The target is a YCII-related protein from the PX clade.

Target sequence: MSEEKHLYAIHCLDDQSCGKADGEPRGGSAKRMGNYPAHKEYQAATANPEDPRFINKVSAGPLVDEVDDYMIGSFFLVAATREEAQKFVDNDPFKKEGVWSTISLERYVSVVGVKPHSGNL

Starting nanobody, numbered sequentially like the target: QVQLQESGGGLVQAGGSLRLSCAASGRISSILDMGWYRQAPGKERELVATIFDDGLPMYADSVRGRFTIARDNAKNTVYLQMNSLNPEDTAVYYCNALIQDSDTGKQYIYWGQGTQVTVSS

Here is the predicted structure of the unmutated complex.
Amino acid sequence: MSEEKHLYAIHCLDDQSCGKADGEPRGGSAKRMGNYPAHKEYQAATANPEDPRFINKVSAGPLVDEVDDYMIGSFFLVAATREEAQKFVDNDPFKKEGVWSTISLERYVSVVGVKPHSGNL
Amino acid sequence: QVQLQESGGGLVQAGGSLRLSCAASGRISSILDMGWYRQAPGKERELVATIFDDGLPMYADSVRGRFTIARDNAKNTVYLQMNSLNPEDTAVYYCNALIQDSDTGKQYIYWGQGTQVTVSS
Repeated sequence: MSEEKHLYAIHCLDDQSCGKADGEPRGGSAKRMGNYPAHKEYQAATANPEDPRFINKVSAGPLVDEVDDYMIGSFFLVAATREEAQKFVDNDPFKKEGVWSTISLERYVSVVGVKPHSGNL
Repeated sequence: QVQLQESGGGLVQAGGSLRLSCAASGRISSILDMGWYRQAPGKERELVATIFDDGLPMYADSVRGRFTIARDNAKNTVYLQMNSLNPEDTAVYYCNALIQDSDTGKQYIYWGQGTQVTVSS
């Protein structure tokens, strides 16, 4: 297990079994909408350095389809150890309640842009 | 601190319209999202609509096509246009905002005191 901090890309795709709402370009699955309040609280807590669940989020936000901005997932770029990144995604209400059906966690190497030795990462 | 002040609630006949406003005041760095939740008697509080800083909205399925959320970033104000109201929309509507402190990166969730919307049949 590495104790060294790296950039990790966390790519989460929503469960598509509920289908997309009829024709409207904005929103997300009913499961995502119902769990968004808890997810939002978790994301706020993990942004706080005094919280034991803190993680340095370089970037975070929803993934949307290109046709109508329907939310299909979540993406996070974090500066952390692998264990911290794994715990972060595993403890998210969206994972716990099955909003996300697939999750990948991969070490990301920044060739252009933010690098692990730059301080904020 | 930040205060959220709702306005625009009231009594309306079924099929009618109301427009809610929520203005944020105080020490505001960055409002990541802002919107409304509602709580009907005997029910749990639920997300109605929220809008991110870039204008991406989220709507509950029960209000899609009837409600429109819009944000005026210059005034730190969010609006909810509620059309085709029915008695099931009767609830206390609470403004909610996720705000990030640009100095510390900490994120805080603020709630308004709520405004009553009553739809008569």

All structures and binding outcomes here are computed, and none has been checked by experiment.

## Step 1

The starting nanobody is the template, and it receives Y59I, N96E and I109V. In CDR2, Tyr59 grazes target Gly27 and Met33. In CDR3, Asn96 hydrogen-bonds to target Lys40, while Ile109 rests on the helix carrying Lys40, Glu41 and Ala44. What should these changes do to predicted binding?

They probably weaken it, so the template stays. Glu96 forms a salt bridge with target Lys40 and Ile59 remains peripheral, but Val109 loses steady contact. Valine may be too short to reach the helix.

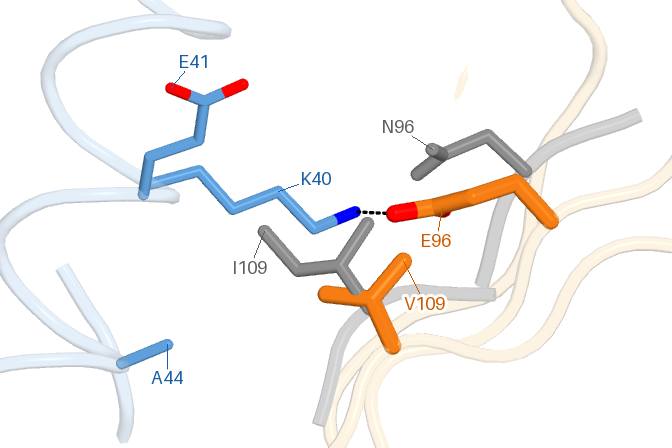
I109V and N96E near target Lys40, Glu41 and Ala44, with old side chains gray, new ones orange and target residues blue. Throughout, dashed lines are the polar contacts of just the one model drawn; a bond that most other predictions lack is treated as absent in the text.

## Step 2

The changes are D33M, Q107Y and I109Y. Asp33 in CDR1 hydrogen-bonds to target Tyr36 and forms a salt bridge with Lys40. Binder Gln107 lies against target Ala44 and Ala47, with Ile109 on the same helix. Would this variant bind better or worse than the template?

Far worse, by prediction: no reliable bound arrangement emerges. Methionine cannot make the salt bridge, and the tyrosines may crowd the helix.

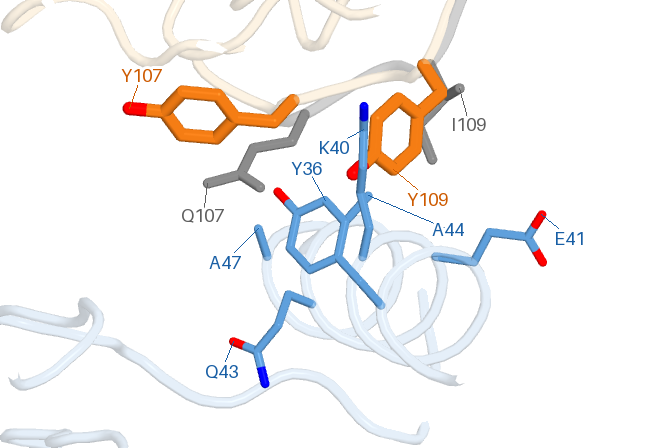
I109Y and Q107Y overlaid on the template's pose, near target Lys40, Glu41, Ala44 and Ala47.

## Step 3

D33Q replaces the partner of target Tyr36 and Lys40, and T104M alters a CDR3 residue that brushes target Pro49. True or false: this variant is predicted to bind less tightly than the template.

True, and by a wide margin, with no convincing placement on the target. Glutamine can hydrogen-bond but is neutral, so the missing charge is a likelier cause than the peripheral T104M.

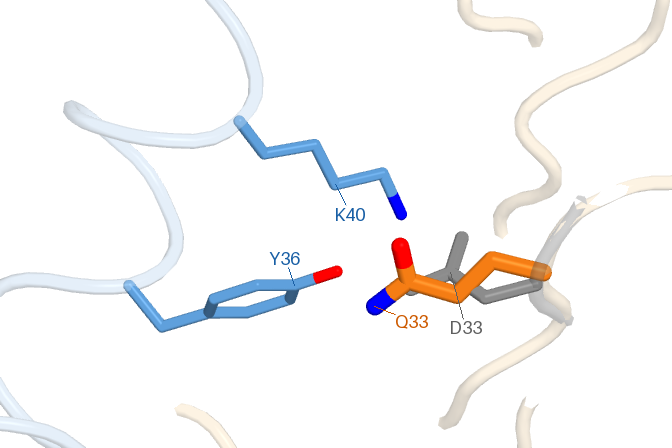
D33Q overlaid on the template's pose, beside target Tyr36 and Lys40.

## Step 4

D33S comes with L56H and Y59H. Binder Asp33 pairs with target Lys40, and Tyr59 makes only glancing contact. Leu56 in CDR2 nestles against target Val64, Asp69 and Met71. Is a gain in affinity predicted?

No, predicted affinity falls sharply, and the model cannot settle on a complex. Serine removes the charge while histidine brings a polar ring to a largely nonpolar patch; either could be responsible.

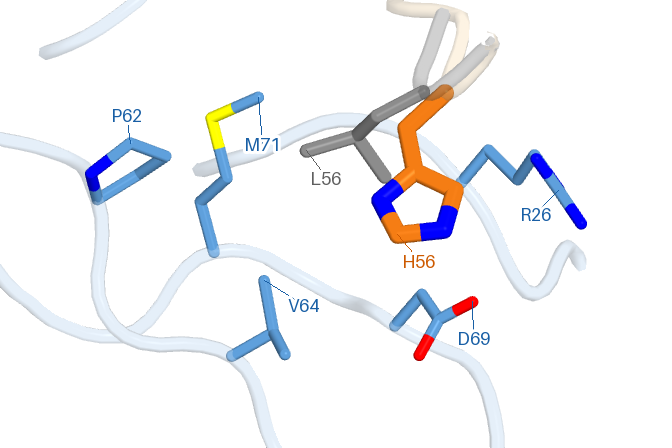
L56H overlaid on the template's pose, near target Pro62, Val64, Asp69 and Met71.

## Step 5

D33R and L56I revisit the binder residues touching target Tyr36 and Lys40, and the patch around Val64 and Met71. Would you expect them to destabilise the complex?

Yes, it is likely much less stable, and its geometry is uncertain. Arginine would put a positive charge beside target Lys40. That repulsion could hide any effect of isoleucine's different branching.

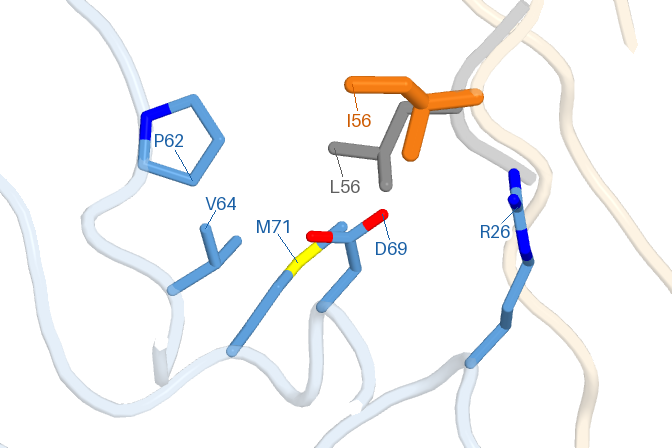
L56I overlaid on the template's pose, near target Pro62, Val64, Asp69 and Met71.

## Step 6

L98E and K106I both fall in CDR3. Leu98 leans on target Lys40, while Lys106 touches target Asn48 and forms a salt bridge with Glu50. Is the pair expected to enhance or reduce affinity?

It is expected to reduce it greatly. Glu98 still touches target Lys40 but gains no salt bridge, and Ile106 contacts Asn48 and Pro49 while giving up Glu50. Position 98 may suit a nonpolar group against the lysine's hydrocarbon stem, though the lost charge pair could also matter.

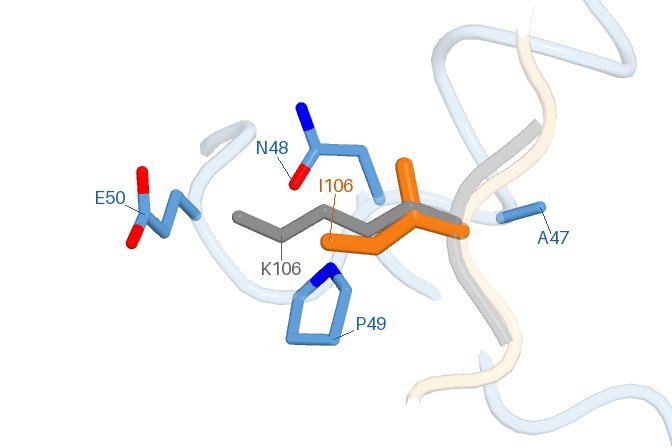
K106I beside target Ala47, Asn48, Pro49 and Glu50.

## Step 7

P57A alters a CDR2 proline resting on target Arg26, and Q107I alters the residue covering target Ala44 and Ala47. What effect on binding strength would you predict?

Probably a large loss. Ala57 makes no lasting contact, Ile107 only skims the alanines, and binder Arg64 no longer rests against target Glu24. Packing appears to loosen at both ends of the interface.

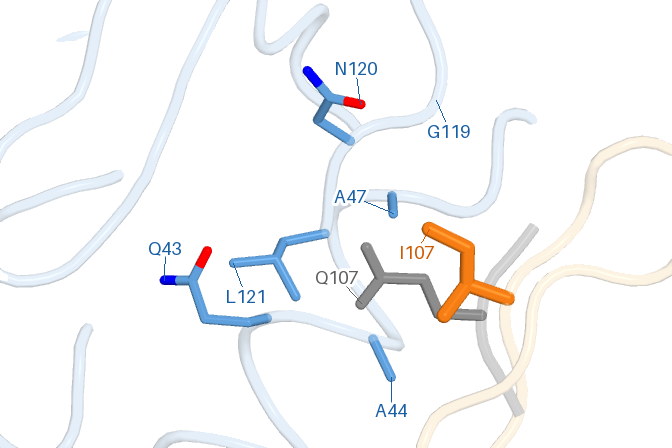
Q107I near target Gln43, Ala44, Ala47 and Asn120.

## Step 8

Q107I returns with P57T, again replacing the binder's contacts with target Ala44, Ala47 and Arg26. Is binding predicted to be better or worse than the template's?

Much worse, now without a dependable binding orientation. Isoleucine branches close to the backbone and may fit the helix poorly, but both steps containing it also remove Pro57, so the blame cannot be assigned.

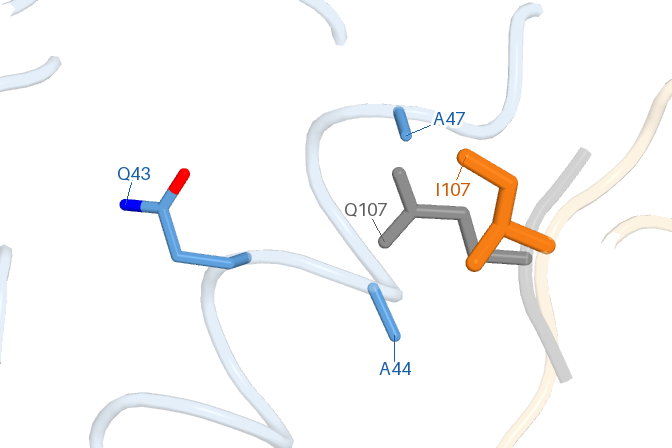
Q107I near target Gln43, Ala44 and Ala47.

## Step 9

P57K and Y59D put charges into CDR2, where Pro57 meets target Arg26 and Tyr59 grazes Gly27 and Met33. True or false: predicted binding is weaker than the template's.

False; it is predicted to be tighter, and this variant becomes the template. Lys57 only brushes target Arg26, Gly27 and Met71, and Asp59 brushes Arg26 and Met33. Such light contacts do not explain the gain, although an acid near target Arg26 could help. Proline is evidently replaceable at binder position 57.

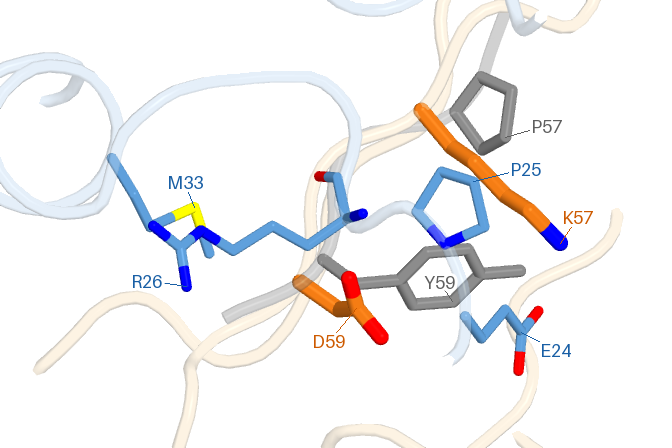
P57K and Y59D near target Glu24, Pro25, Arg26 and Met33.

## Step 10

The new template receives L98P and I109L. Both original residues touch target Lys40, and Ile109 also reaches Glu41 and Ala44. Does modelled affinity improve?

No, it declines. Pro98 and Leu109 still meet target Lys40, but Leu109 misses Ala44, as does binder Gln107. Binder Phe52 also shifts from target Tyr36 to Pro62. Proline's backbone constraint or leucine's shape may reposition CDR3.

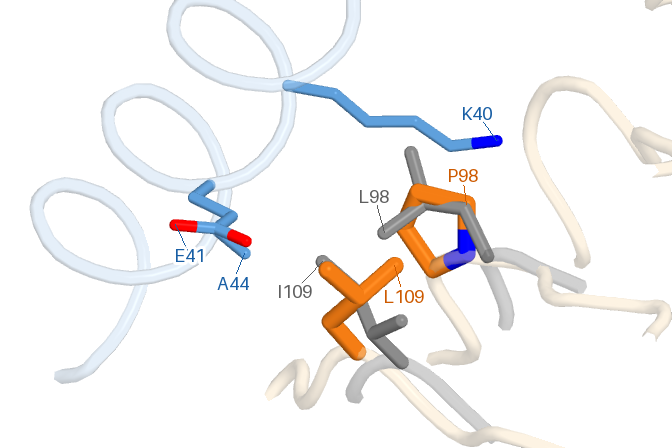
I109L and L98P against target Lys40, Glu41 and Ala44.

## Step 11

D59Y restores tyrosine where Asp59 lightly touches target Arg26 and Met33, and Q107L replaces the glutamine over target Ala44 and Ala47. Would you expect a less stable complex?

Yes, it is likely destabilised. Leu107 keeps both alanines and Tyr59 meets target Pro25, but packing is lost elsewhere, including binder Leu56 against target Pro62. Since leucine preserves the local contacts, removing Asp59 seems the likelier cost.

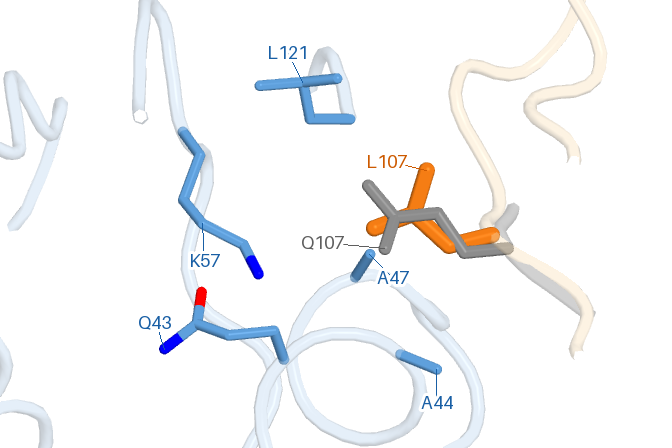
Q107L near target Gln43, Ala44, Ala47 and Lys57.

## Step 12

D33E lengthens the acid that engages target Tyr36 and Lys40, while Q107L again alters the contact with Ala44 and Ala47. Should this enhance or reduce predicted affinity?

Neither; it stays about level, and the template is kept. Glu33 retains the hydrogen bond and salt bridge and adds packing on target Tyr36, while Leu107 covers the alanines. Unlike the earlier replacements at position 33, glutamate preserves the charge, which probably explains the tolerance.

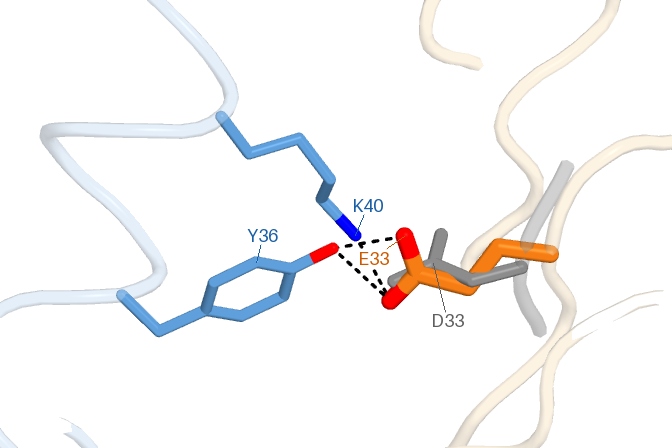
D33E beside target Tyr36 and Lys40.

## Step 13

L98V shortens a side chain lying on target Lys40, and G105S adds one to a CDR3 glycine that skims target Ala47. What would you expect these changes to do to binding?

Probably weaken it greatly. Val98 and Ser105 keep similar contacts, though packing slips between binder Asp33 and target Lys40, and between binder Thr50 and target Tyr36. The contacts hardly account for so large a drop; valine may cover the lysine less well.

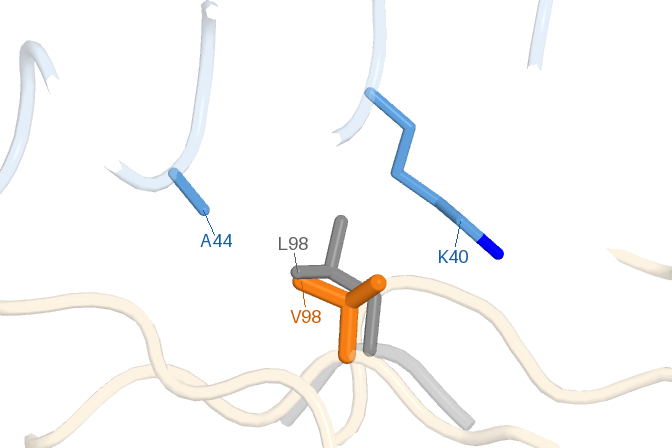
L98V near target Lys40 and Ala44.

## Step 14

D33E, at the contact with target Tyr36 and Lys40, is now paired with S102Y at a CDR3 position with no steady target contact. Would predicted binding be better or worse than the template's?

About the same, so neither change is kept. Glu33 again maintains both polar interactions, and Tyr102 finds no partner. This supports the idea that either acid serves at position 33.

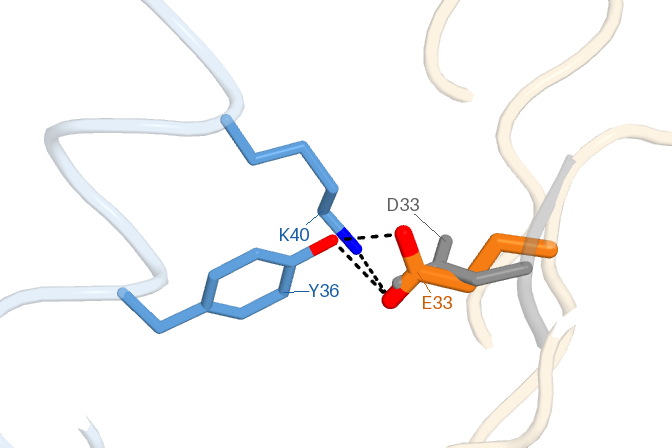
D33E next to target Tyr36 and Lys40.

## Step 15

L98F, G105R and K106I all alter CDR3. Leu98 rests on target Lys40, Gly105 skims Ala47, and Lys106 touches Asn48 and Pro49 while pairing with Glu50. True or false: the variant is predicted to bind less tightly than the template.

False; modelled binding is tighter, and all three changes enter the template. Phe98 spans target Lys40 and Ala44, Arg105 hydrogen-bonds to target Asn56, and Ile106 sits on Pro49. Broader nonpolar coverage and the new hydrogen bond may outweigh the lost salt bridge, though no change is tested alone. Because K106I also appears in step 6, L98E now looks the likelier problem there.

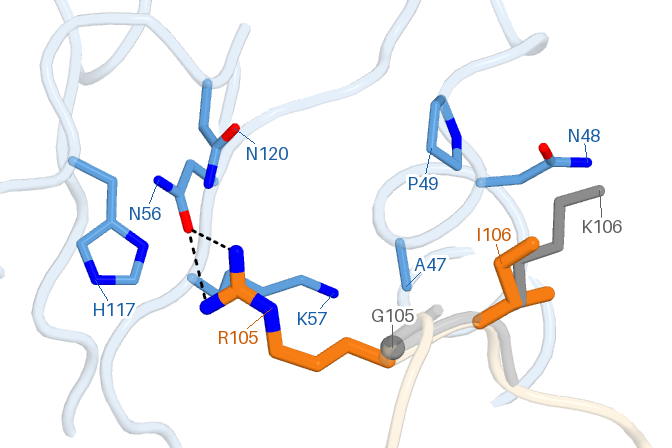
K106I and G105R near target Ala47, Asn48, Pro49 and Asn56.

## Step 16

The changes are F52L, L56E and F98Y. In CDR2, Phe52 contacts target Tyr36 and Met71, and Leu56 contacts Pro62, Val64, Asp69 and Met71. Binder Phe98 covers target Lys40 and Ala44. Do they bring a predicted gain in affinity?

No, predicted affinity drops steeply, with no trustworthy bound arrangement. Glu56 would place a charge on a mostly nonpolar patch beside target Asp69, a plausible cause. The smaller Leu52 and the hydroxyl of Tyr98 may also contribute.

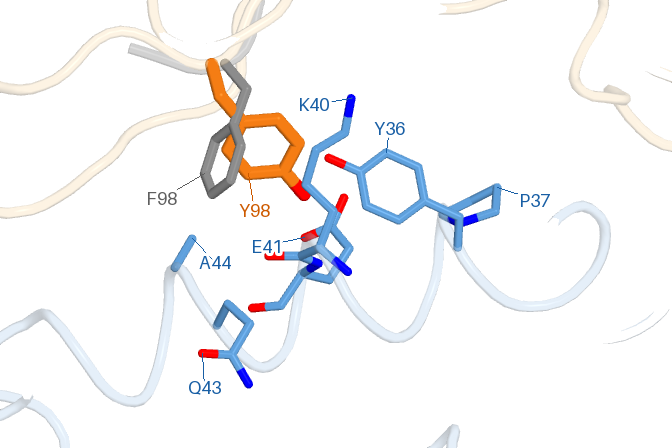
F98Y overlaid on the template's pose, near target Tyr36, Lys40, Gln43 and Ala44.

## What the predictions favor

The best design comes from step 15 and carries P57K, Y59D, L98F, G105R and K106I. Its interface is modelled with confidence, and its predicted binding is far better than the starting nanobody's.

Final sequence: QVQLQESGGGLVQAGGSLRLSCAASGRISSILDMGWYRQAPGKERELVATIFDDGLKMDADSVRGRFTIARDNAKNTVYLQMNSLNPEDTAVYYCNAFIQDSDTRIQYIYWGQGTQVTVSS

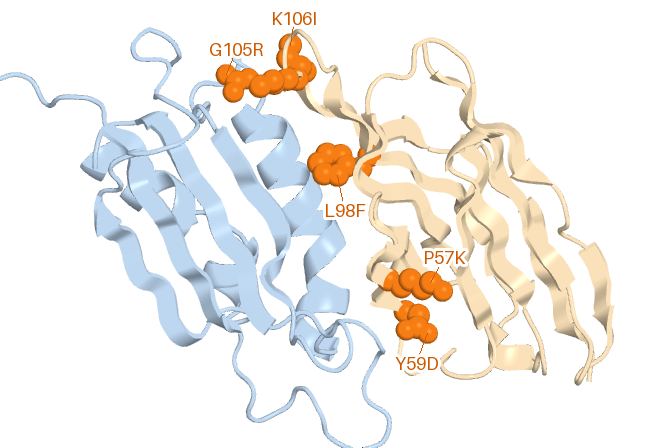
The whole final complex, with the target pale blue, the binder pale orange and side chains that differ from the start as orange spheres.

The predictions favor a binder built around the target helix bearing Tyr36 and Lys40. An acid at binder position 33, Asp or Glu, engages both, and binder Tyr37 and Asn96 add hydrogen bonds to Lys40. Along that helix, the favored combination is a large nonpolar residue at binder position 98, isoleucine at 109, and glutamine or possibly leucine at 107.

The target surface spanning Met33, Tyr36, Pro62, Val64 and Met71 suits hydrophobic side chains, supplied by binder Leu47, Phe52, Leu56 and Met58. Toward the edges, the models favor binder Lys57 with Asp59, and Arg105 and Ile106 reaching target Asn56 and Pro49.

They argue against neutral or positive residues at binder position 33, polar or charged ones at 56, smaller or acidic ones at 98, and isoleucine at 107. Because every step combines changes, these preferences are inferred from patterns across variants.